Ranking nanobody variants against a Roridomyces roridus ABM domain

The target was an ABM domain-containing protein from Roridomyces roridus, or possibly one domain of it. The site comprised a helix, the loop after it and a strand near the end of the chain.

Target sequence: MVYVVIANMYANEGADIEQQLRTKLPELARGFLETEKGTLTWIPLQDTKDPRKWTIFERYENETSFAAHATEEIQAFLIPKIDVTKLELRFYNEL

Starting nanobody (VHH) sequence: QVQLVESGGGLVQAGGSLRLSCAASGFTGTNYLRGWYRQAPGKEREFVAAIESLFGRTYYADSVKGRFTISRDNAKNTVYLQMNSLKPEDTAVYYCAVLDMDYNDDGRPDVYWGQGTQVTVSS

A model of the two together, with the target as the first chain:
């Protein structure tokens, strides 16, 4: 079954941080979709009311594909730029 | 019971160095992110540096890269922050943090904080 991940994040304050997320997250998404066969969807989203609220909508062929997804690059970018204490990952099976 | 004990803060002149320590106890999981956050008066708490328990990868805020080094001593269950070339803008309360990445029922990491240690950098 397609494995779905919803990653909710709260970015650090600052217009430079917001701009870095706006620039880098779509670049990472293109890279994952081009290079990772098991990554079906990777869509970064910014909240319409709070520019610090971000969500990544992720779909994988199966849970094994999620476990094999190369997270090192995204972690190295995100961990310094978000409040990790507010990170929330939700996991679903797509019906 | 999870406990974090910080030490090593103090007053130092700009260009100086300090070494922070954080000893941890009471954790039962295996997938932790251990690190340091800081909060200056009137500002939000911000990330400084972190190290993974499993793979040892390190992460740094851009403002501290090249000046600060995070390390660990697994035998002592202790994480260190070596702060070199300190600047007045590094003045803050520094908090040790542990994030248990084995998510709880809410899908969030369990987060544990130390009481904080003051670092003051005079010009």
């Amino acid at each position: 079954m397609v494995y779905v991940v919803i990653a909710n994040m709260y970015a650090n304050e600052g217009a430079d941080i917001e701009q870095q997320l706006r620039t880098k997250l779509p670049e990472l998404a293109r890279g994952f979709l081009e290079t990772e066969k098991g990554t079906l969807t990777w869509i970064p989203l910014q909240d319409t009311k709070d520019p610090r609220k971000w969500t990544i909508f992720e779909r994988y062929e199966n849970e094994t594909s999620f476990a094999a997804h190369a997270t090192e690059e995204i972690q190295a970018f995100l961990i310094p730029k978000i409040d990790v204490t507010k990170l929330e990952l939700r996991f679903y099976n797509e019906l | 019971q999870v406990q974090l004990v910080e030490s090593g803060g103090g007053l130092v002149q700009a260009g100086g160095s300090l070494r922070l320590s954080c000893a941890a106890s009471g954790f039962t999981g295996t997938n932790y992110l251990r690190g340091w956050y800081r909060q200056a008066p009137g500002k939000e708490r911000e990330f400084v540096a972190a190290i993974e328990s499993l793979f040892g990868r390190t992460y740094y805020a851009d403002s501290v890269k090249g000046r600060f080094t995070i390390s660990r001593d697994n035998a002592k269950n202790t994480v260190y922050l070596q702060m070199n070339s300190l600047k007045p803008e590094d003045t803050a309360v520094y908090y040790c943090a542990v994030l248990d990445m084995d998510y709880n029922d809410d899908g969030r990491p369990d987060v544990y904080w130390g009481q904080g240690t003051q670092v003051t950098v005079s010009s």

Every structure, gain, loss and tie described here was computed rather than measured. Residues were numbered sequentially along each chain, without an antibody scheme. Each candidate was made from the best design so far, called the template, and compared with it.

E52L/D105W was predicted to be unfavorable for binding. Glu52 in the binder's CDR2 had only grazed target Gln75, as had Asp105 in CDR3 with target Arg90. With both acids made hydrophobic, the complex could not be modelled reliably. Such faint contacts did not explain the loss, and neither mutation could be singled out.

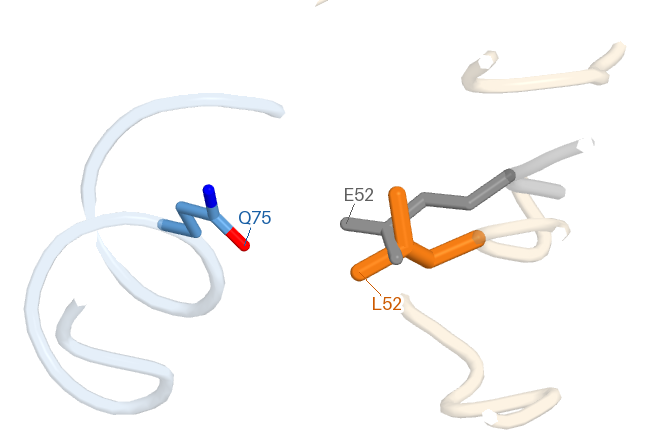
E52L beside target Gln75, with the old side chain gray, the new one orange and the target blue. Dashes in these pictures mark polar contacts in a single prediction; the text counts only contacts that most of the models share.

V111T was evaluated next, giving a looser predicted binder than the template. Val111 in CDR3 had rested against target Thr85, whereas threonine made no lasting contact. The two are similar in shape, so trading a methyl for a hydroxyl probably spoiled a small nonpolar contact.

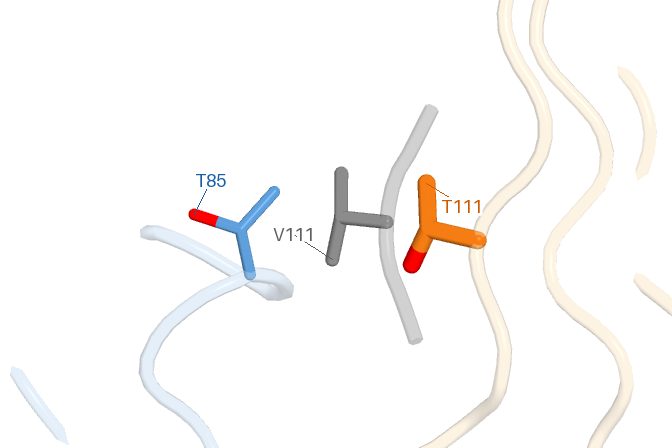
V111T beside target Thr85.

With L99Y, recognition of the target was expected to deteriorate. Leu99 in CDR3 had packed against target Val84, and the tyrosine candidate found no dependable binding position. The larger, rigid ring may not have fitted against the target's loop.

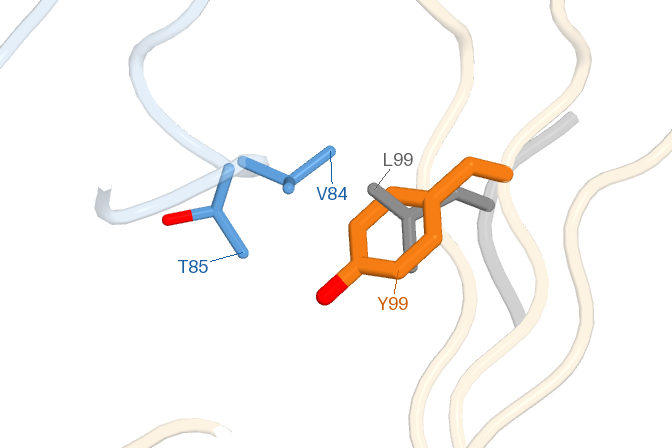
L99Y with target Val84 and Thr85.

E52Q had essentially no effect on computed binding. Glutamine gave up the light touch on target Gln75, and binder Asp106 lost its backbone hydrogen bond to target Arg90. Neither contact appeared to matter much, and the template stayed unchanged.

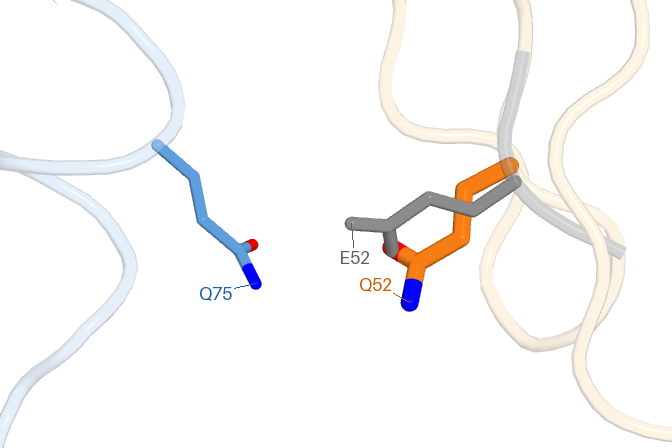
E52Q near target Gln75.

The G107T candidate was predicted to bind more loosely than the template. Gly107 in CDR3 had formed a backbone-to-backbone hydrogen bond with target Leu89, and with threonine no reliable complex emerged. Lacking a side chain, glycine may have let the loop lie more comfortably along the target's strand.

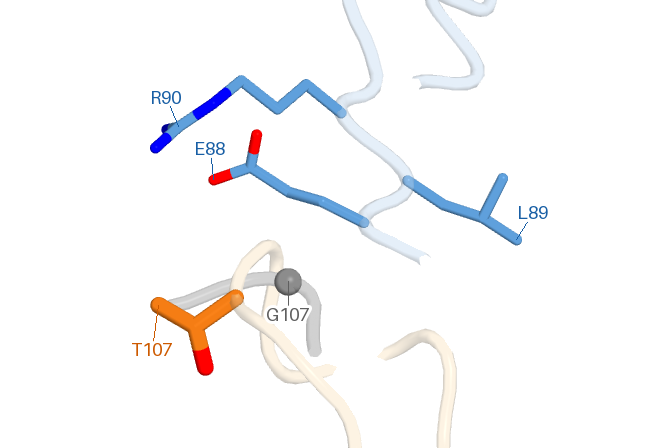
G107T with target Glu88, Leu89 and Arg90.

When R57S was made, predicted recognition continued about unaltered. Arg57 in CDR2 had leaned on target Glu72, and serine hydrogen-bonded to it instead. One contact seemingly compensated for the other, and the candidate was not adopted.

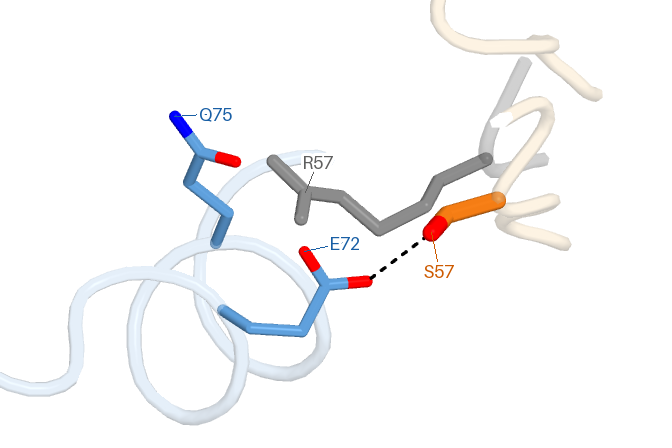
R57S with target Glu72 and Gln75.

L99Q/D106T was unfavorable for modelled binding. The template's Leu99 had met target Val84, and its Asp106 had made the backbone hydrogen bond to target Arg90. The candidate could not be placed with confidence. A polar amide facing valine was a plausible cause, although the two effects were not separated.

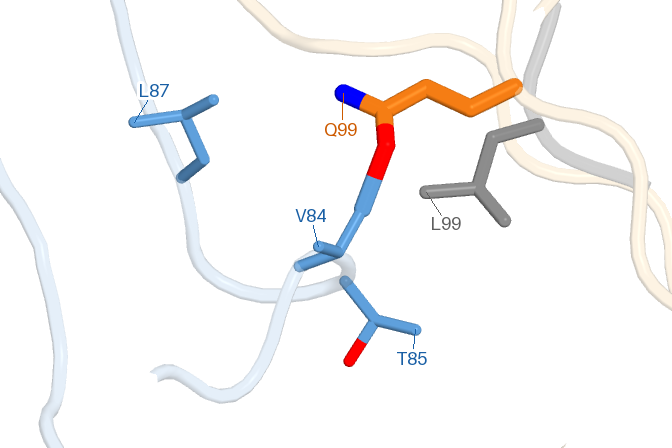
L99Q with target Val84, Thr85 and Leu87.

Evaluating Y103L/D106G, both in CDR3, gave a tighter predicted binder than the template. Leu103 packed against target Leu89, as tyrosine had. Gly106 lost the hydrogen bond to target Arg90 and merely brushed target Leu89 and Phe91, while binder Arg108 lost its salt bridge to target Glu88. The contacts did not explain the gain, though leucine may have fitted its nonpolar partner better. This candidate became the template.

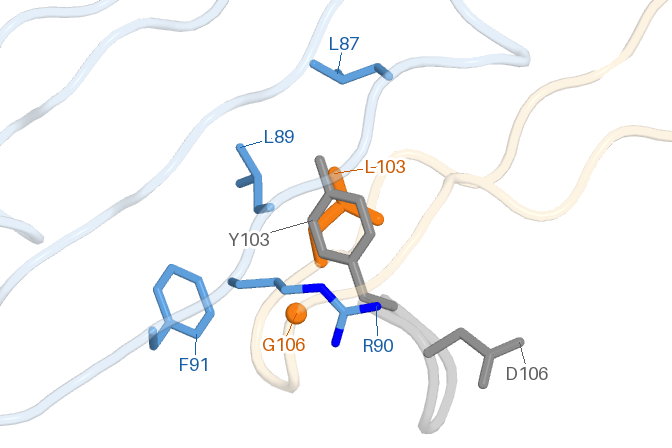
Y103L/D106G with target Leu87, Leu89, Arg90 and Phe91.

With R57S/G106D, recognition was predicted to improve. Ser57 gave up arginine's packing and salt bridge with target Glu72, and the restored Asp106 only skimmed the target's strand. However, binder Arg108 regained its salt bridge to target Glu88, and binder Leu99 added contact with target Thr85. The earlier tie for R57S pointed toward the aspartate, but that tie came from a different template. Both mutations were carried forward.

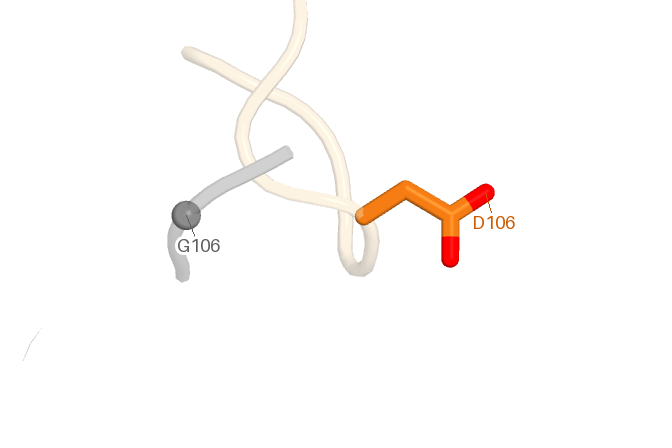
G106D, with the old binder laid onto the new pose and no target residue near enough to draw.

Y59T was computed to be unfavorable. Tyr59 in CDR2 had covered Ala76 and Ile79 on the target's helix, whereas threonine met only target Pro80. Binder Asp62 also lost its salt bridge to target Lys81, and binder Leu99 and Met101 lost contact with target Thr85 and Val84, respectively. The ring may have helped seat the whole nanobody.

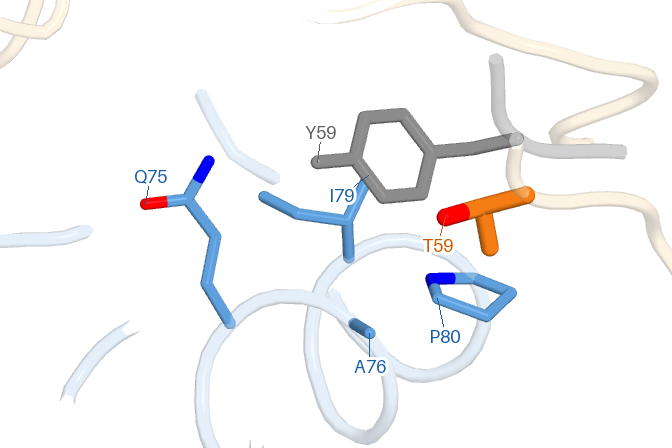
Y59T with target Gln75, Ala76, Ile79 and Pro80.

L99T/G107I yielded a far looser predicted binder than the template. Binder Leu99 had packed against target Val84 and Thr85, and binder Gly107 had bonded to the backbone of target Leu89. No trustworthy complex was obtained. The result echoed G107T, another branched replacement for glycine, but the smaller, more polar Thr99 could also have contributed.

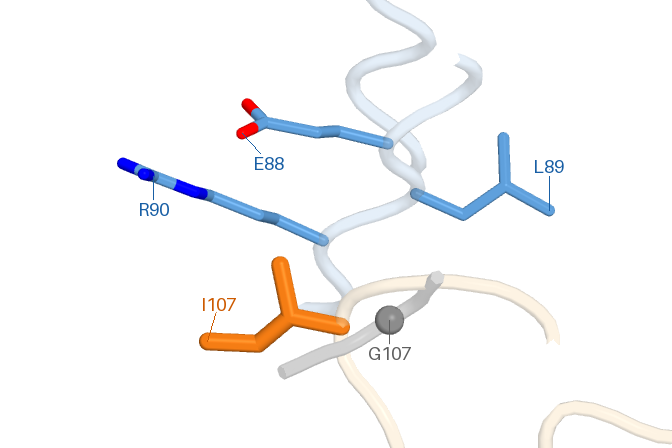
G107I with target Glu88, Leu89 and Arg90.

Once L99Q/D106S was made, modelled recognition deteriorated sharply. Gln99 still reached target Val84 but no longer Thr85, while Ser106, like aspartate, hardly met the target's strand. Placing a polar amide against a nonpolar surface was the likelier cost, though it was not tested alone.

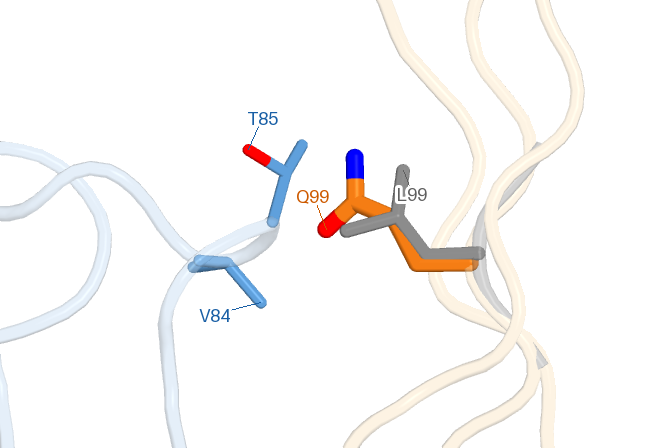
L99Q with target Val84 and Thr85.

G107R/R108K was strongly unfavorable for predicted binding. Arg107 kept the backbone hydrogen bond to target Leu89 but brought a positive charge close to target Arg90. Lys108 still lay against target Glu88, without the salt bridge. Binder Leu99 also lost target Thr85, and binder Met101 lost target Val84. Repulsion and the missing ion pair may both have mattered.

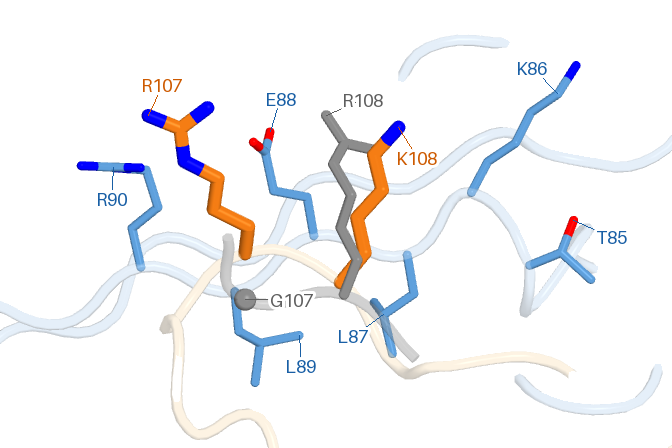
G107R/R108K with target residues Thr85 through Arg90.

The Y59W candidate was a looser computed binder than the template. Tryptophan kept tyrosine's contacts with target Ala76 and Ile79 and added Pro80, but the salt bridge from binder Asp62 to target Lys81 disappeared. Threonine had lost that bridge too, suggesting that tyrosine's size suited the neighboring ion pair.

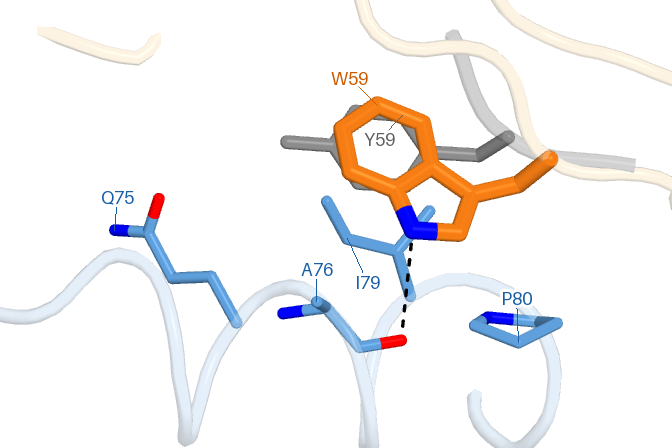
Y59W with target Gln75, Ala76, Ile79 and Pro80.

With L33A/R108S, recognition was expected to deteriorate greatly. Leu33 in CDR1 had touched target Ile79, and Arg108 in CDR3 had supplied both packing and a salt bridge to target Glu88. The candidate had no reliable modelled position. Shortening both side chains presumably removed support at the helix and the strand together.

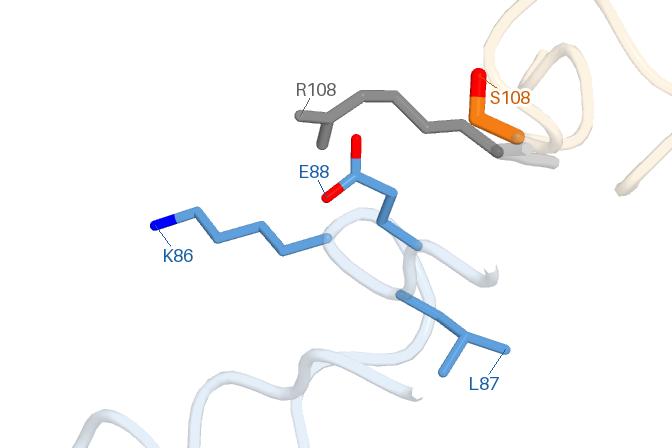
R108S, laid onto the earlier design's pose, with target Lys86, Leu87 and Glu88.

M101F/D106G, both in CDR3, was predicted to be highly unfavorable. Phe101 kept methionine's contact with target Val84 and added Leu87, Gly106 only grazed target Leu89, and binder Leu99 lost target Thr85. The ring may have crowded the loop, but that Thr85 contact had also been absent from the earlier Gly106 template, so the cause remained open.

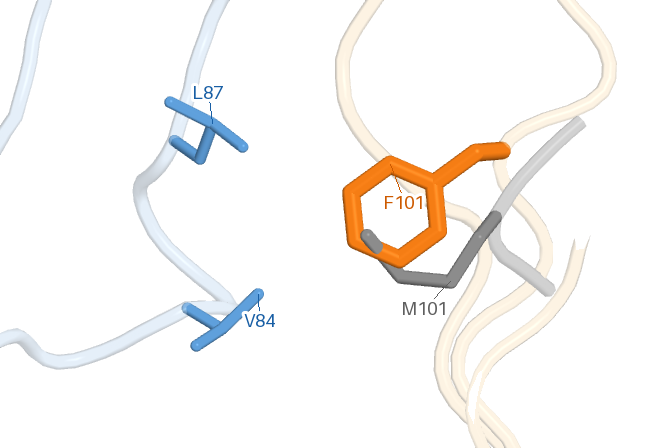
M101F with target Val84 and Leu87.

Evaluating L99I gave a tighter predicted binder than the template. Isoleucine retained leucine's packing against target Val84 and Thr85, and binder Pro109 gained contact with target Thr85. Moving the branch point while keeping the size and nonpolar character may have let CDR3 settle more snugly. This candidate became the template.

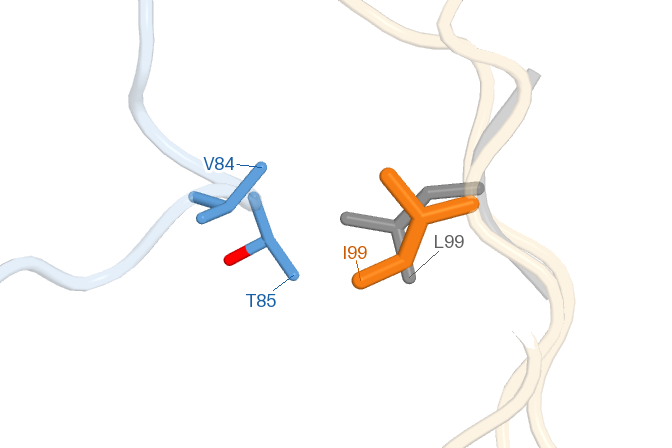
L99I with target Val84 and Thr85.

When L103Y/G107L was made, computed recognition deteriorated markedly. Tyr103 still met target Leu89, and Leu107 kept the backbone hydrogen bond while adding contact with target Arg90. Yet binder Ile99 and Pro109 lost target Thr85, and binder Met101 lost target Val84. A side chain at position 107 may have displaced the rest of CDR3, although the return to tyrosine could have shared the blame.

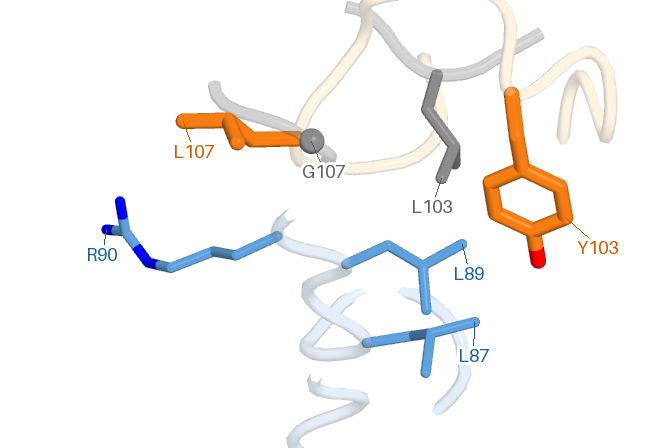
L103Y/G107L with target Leu87, Leu89 and Arg90.

The best design overall carried R57S/L99I/Y103L. It was predicted to bind far better than the starting nanobody, and its interface was modelled with confidence.

Final sequence: QVQLVESGGGLVQAGGSLRLSCAASGFTGTNYLRGWYRQAPGKEREFVAAIESLFGSTYYADSVKGRFTISRDNAKNTVYLQMNSLKPEDTAVYYCAVIDMDLNDDGRPDVYWGQGTQVTVSS

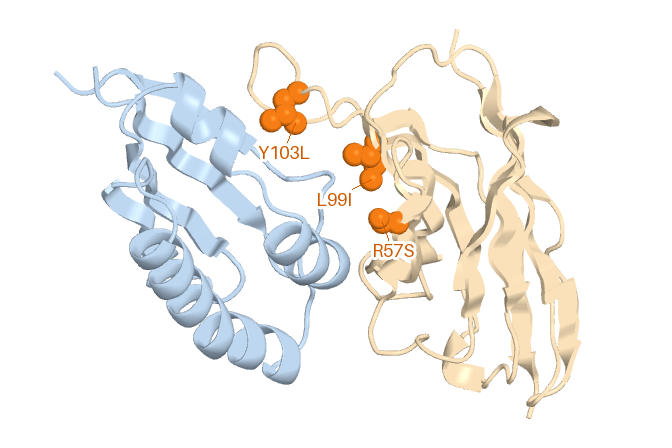
The final complex, with the target pale blue, the binder pale orange and the side chains changed by R57S/L99I/Y103L as orange spheres.

The predictions favored a CDR3 that covered target Val84, Thr85, Leu87 and Leu89 with nonpolar side chains of moderate size: Ile99, Met101, Leu103, Pro109 and Val111, joined by framework Trp113. Along the strand, they favored binder Gly107 bonding to the backbone of target Leu89, and binder Arg108 pairing with target Glu88, perhaps helped by binder Asp106. On the helix, binder Leu33, Phe47 and Tyr59 gathered around target Ile79. Framework Asp62 and Glu44 formed salt bridges with target Lys81 and Arg52, respectively, although no framework position was varied.

The binder tolerated glutamine at position 52 and serine at 57. The predictions disfavored candidates with polar or aromatic residues at 99, threonine at 111, threonine or tryptophan at 59, or any of the tested replacements for Gly107 or Arg108. Larger side chains that added a local contact came with weaker predicted binding when packing or a salt bridge was lost elsewhere.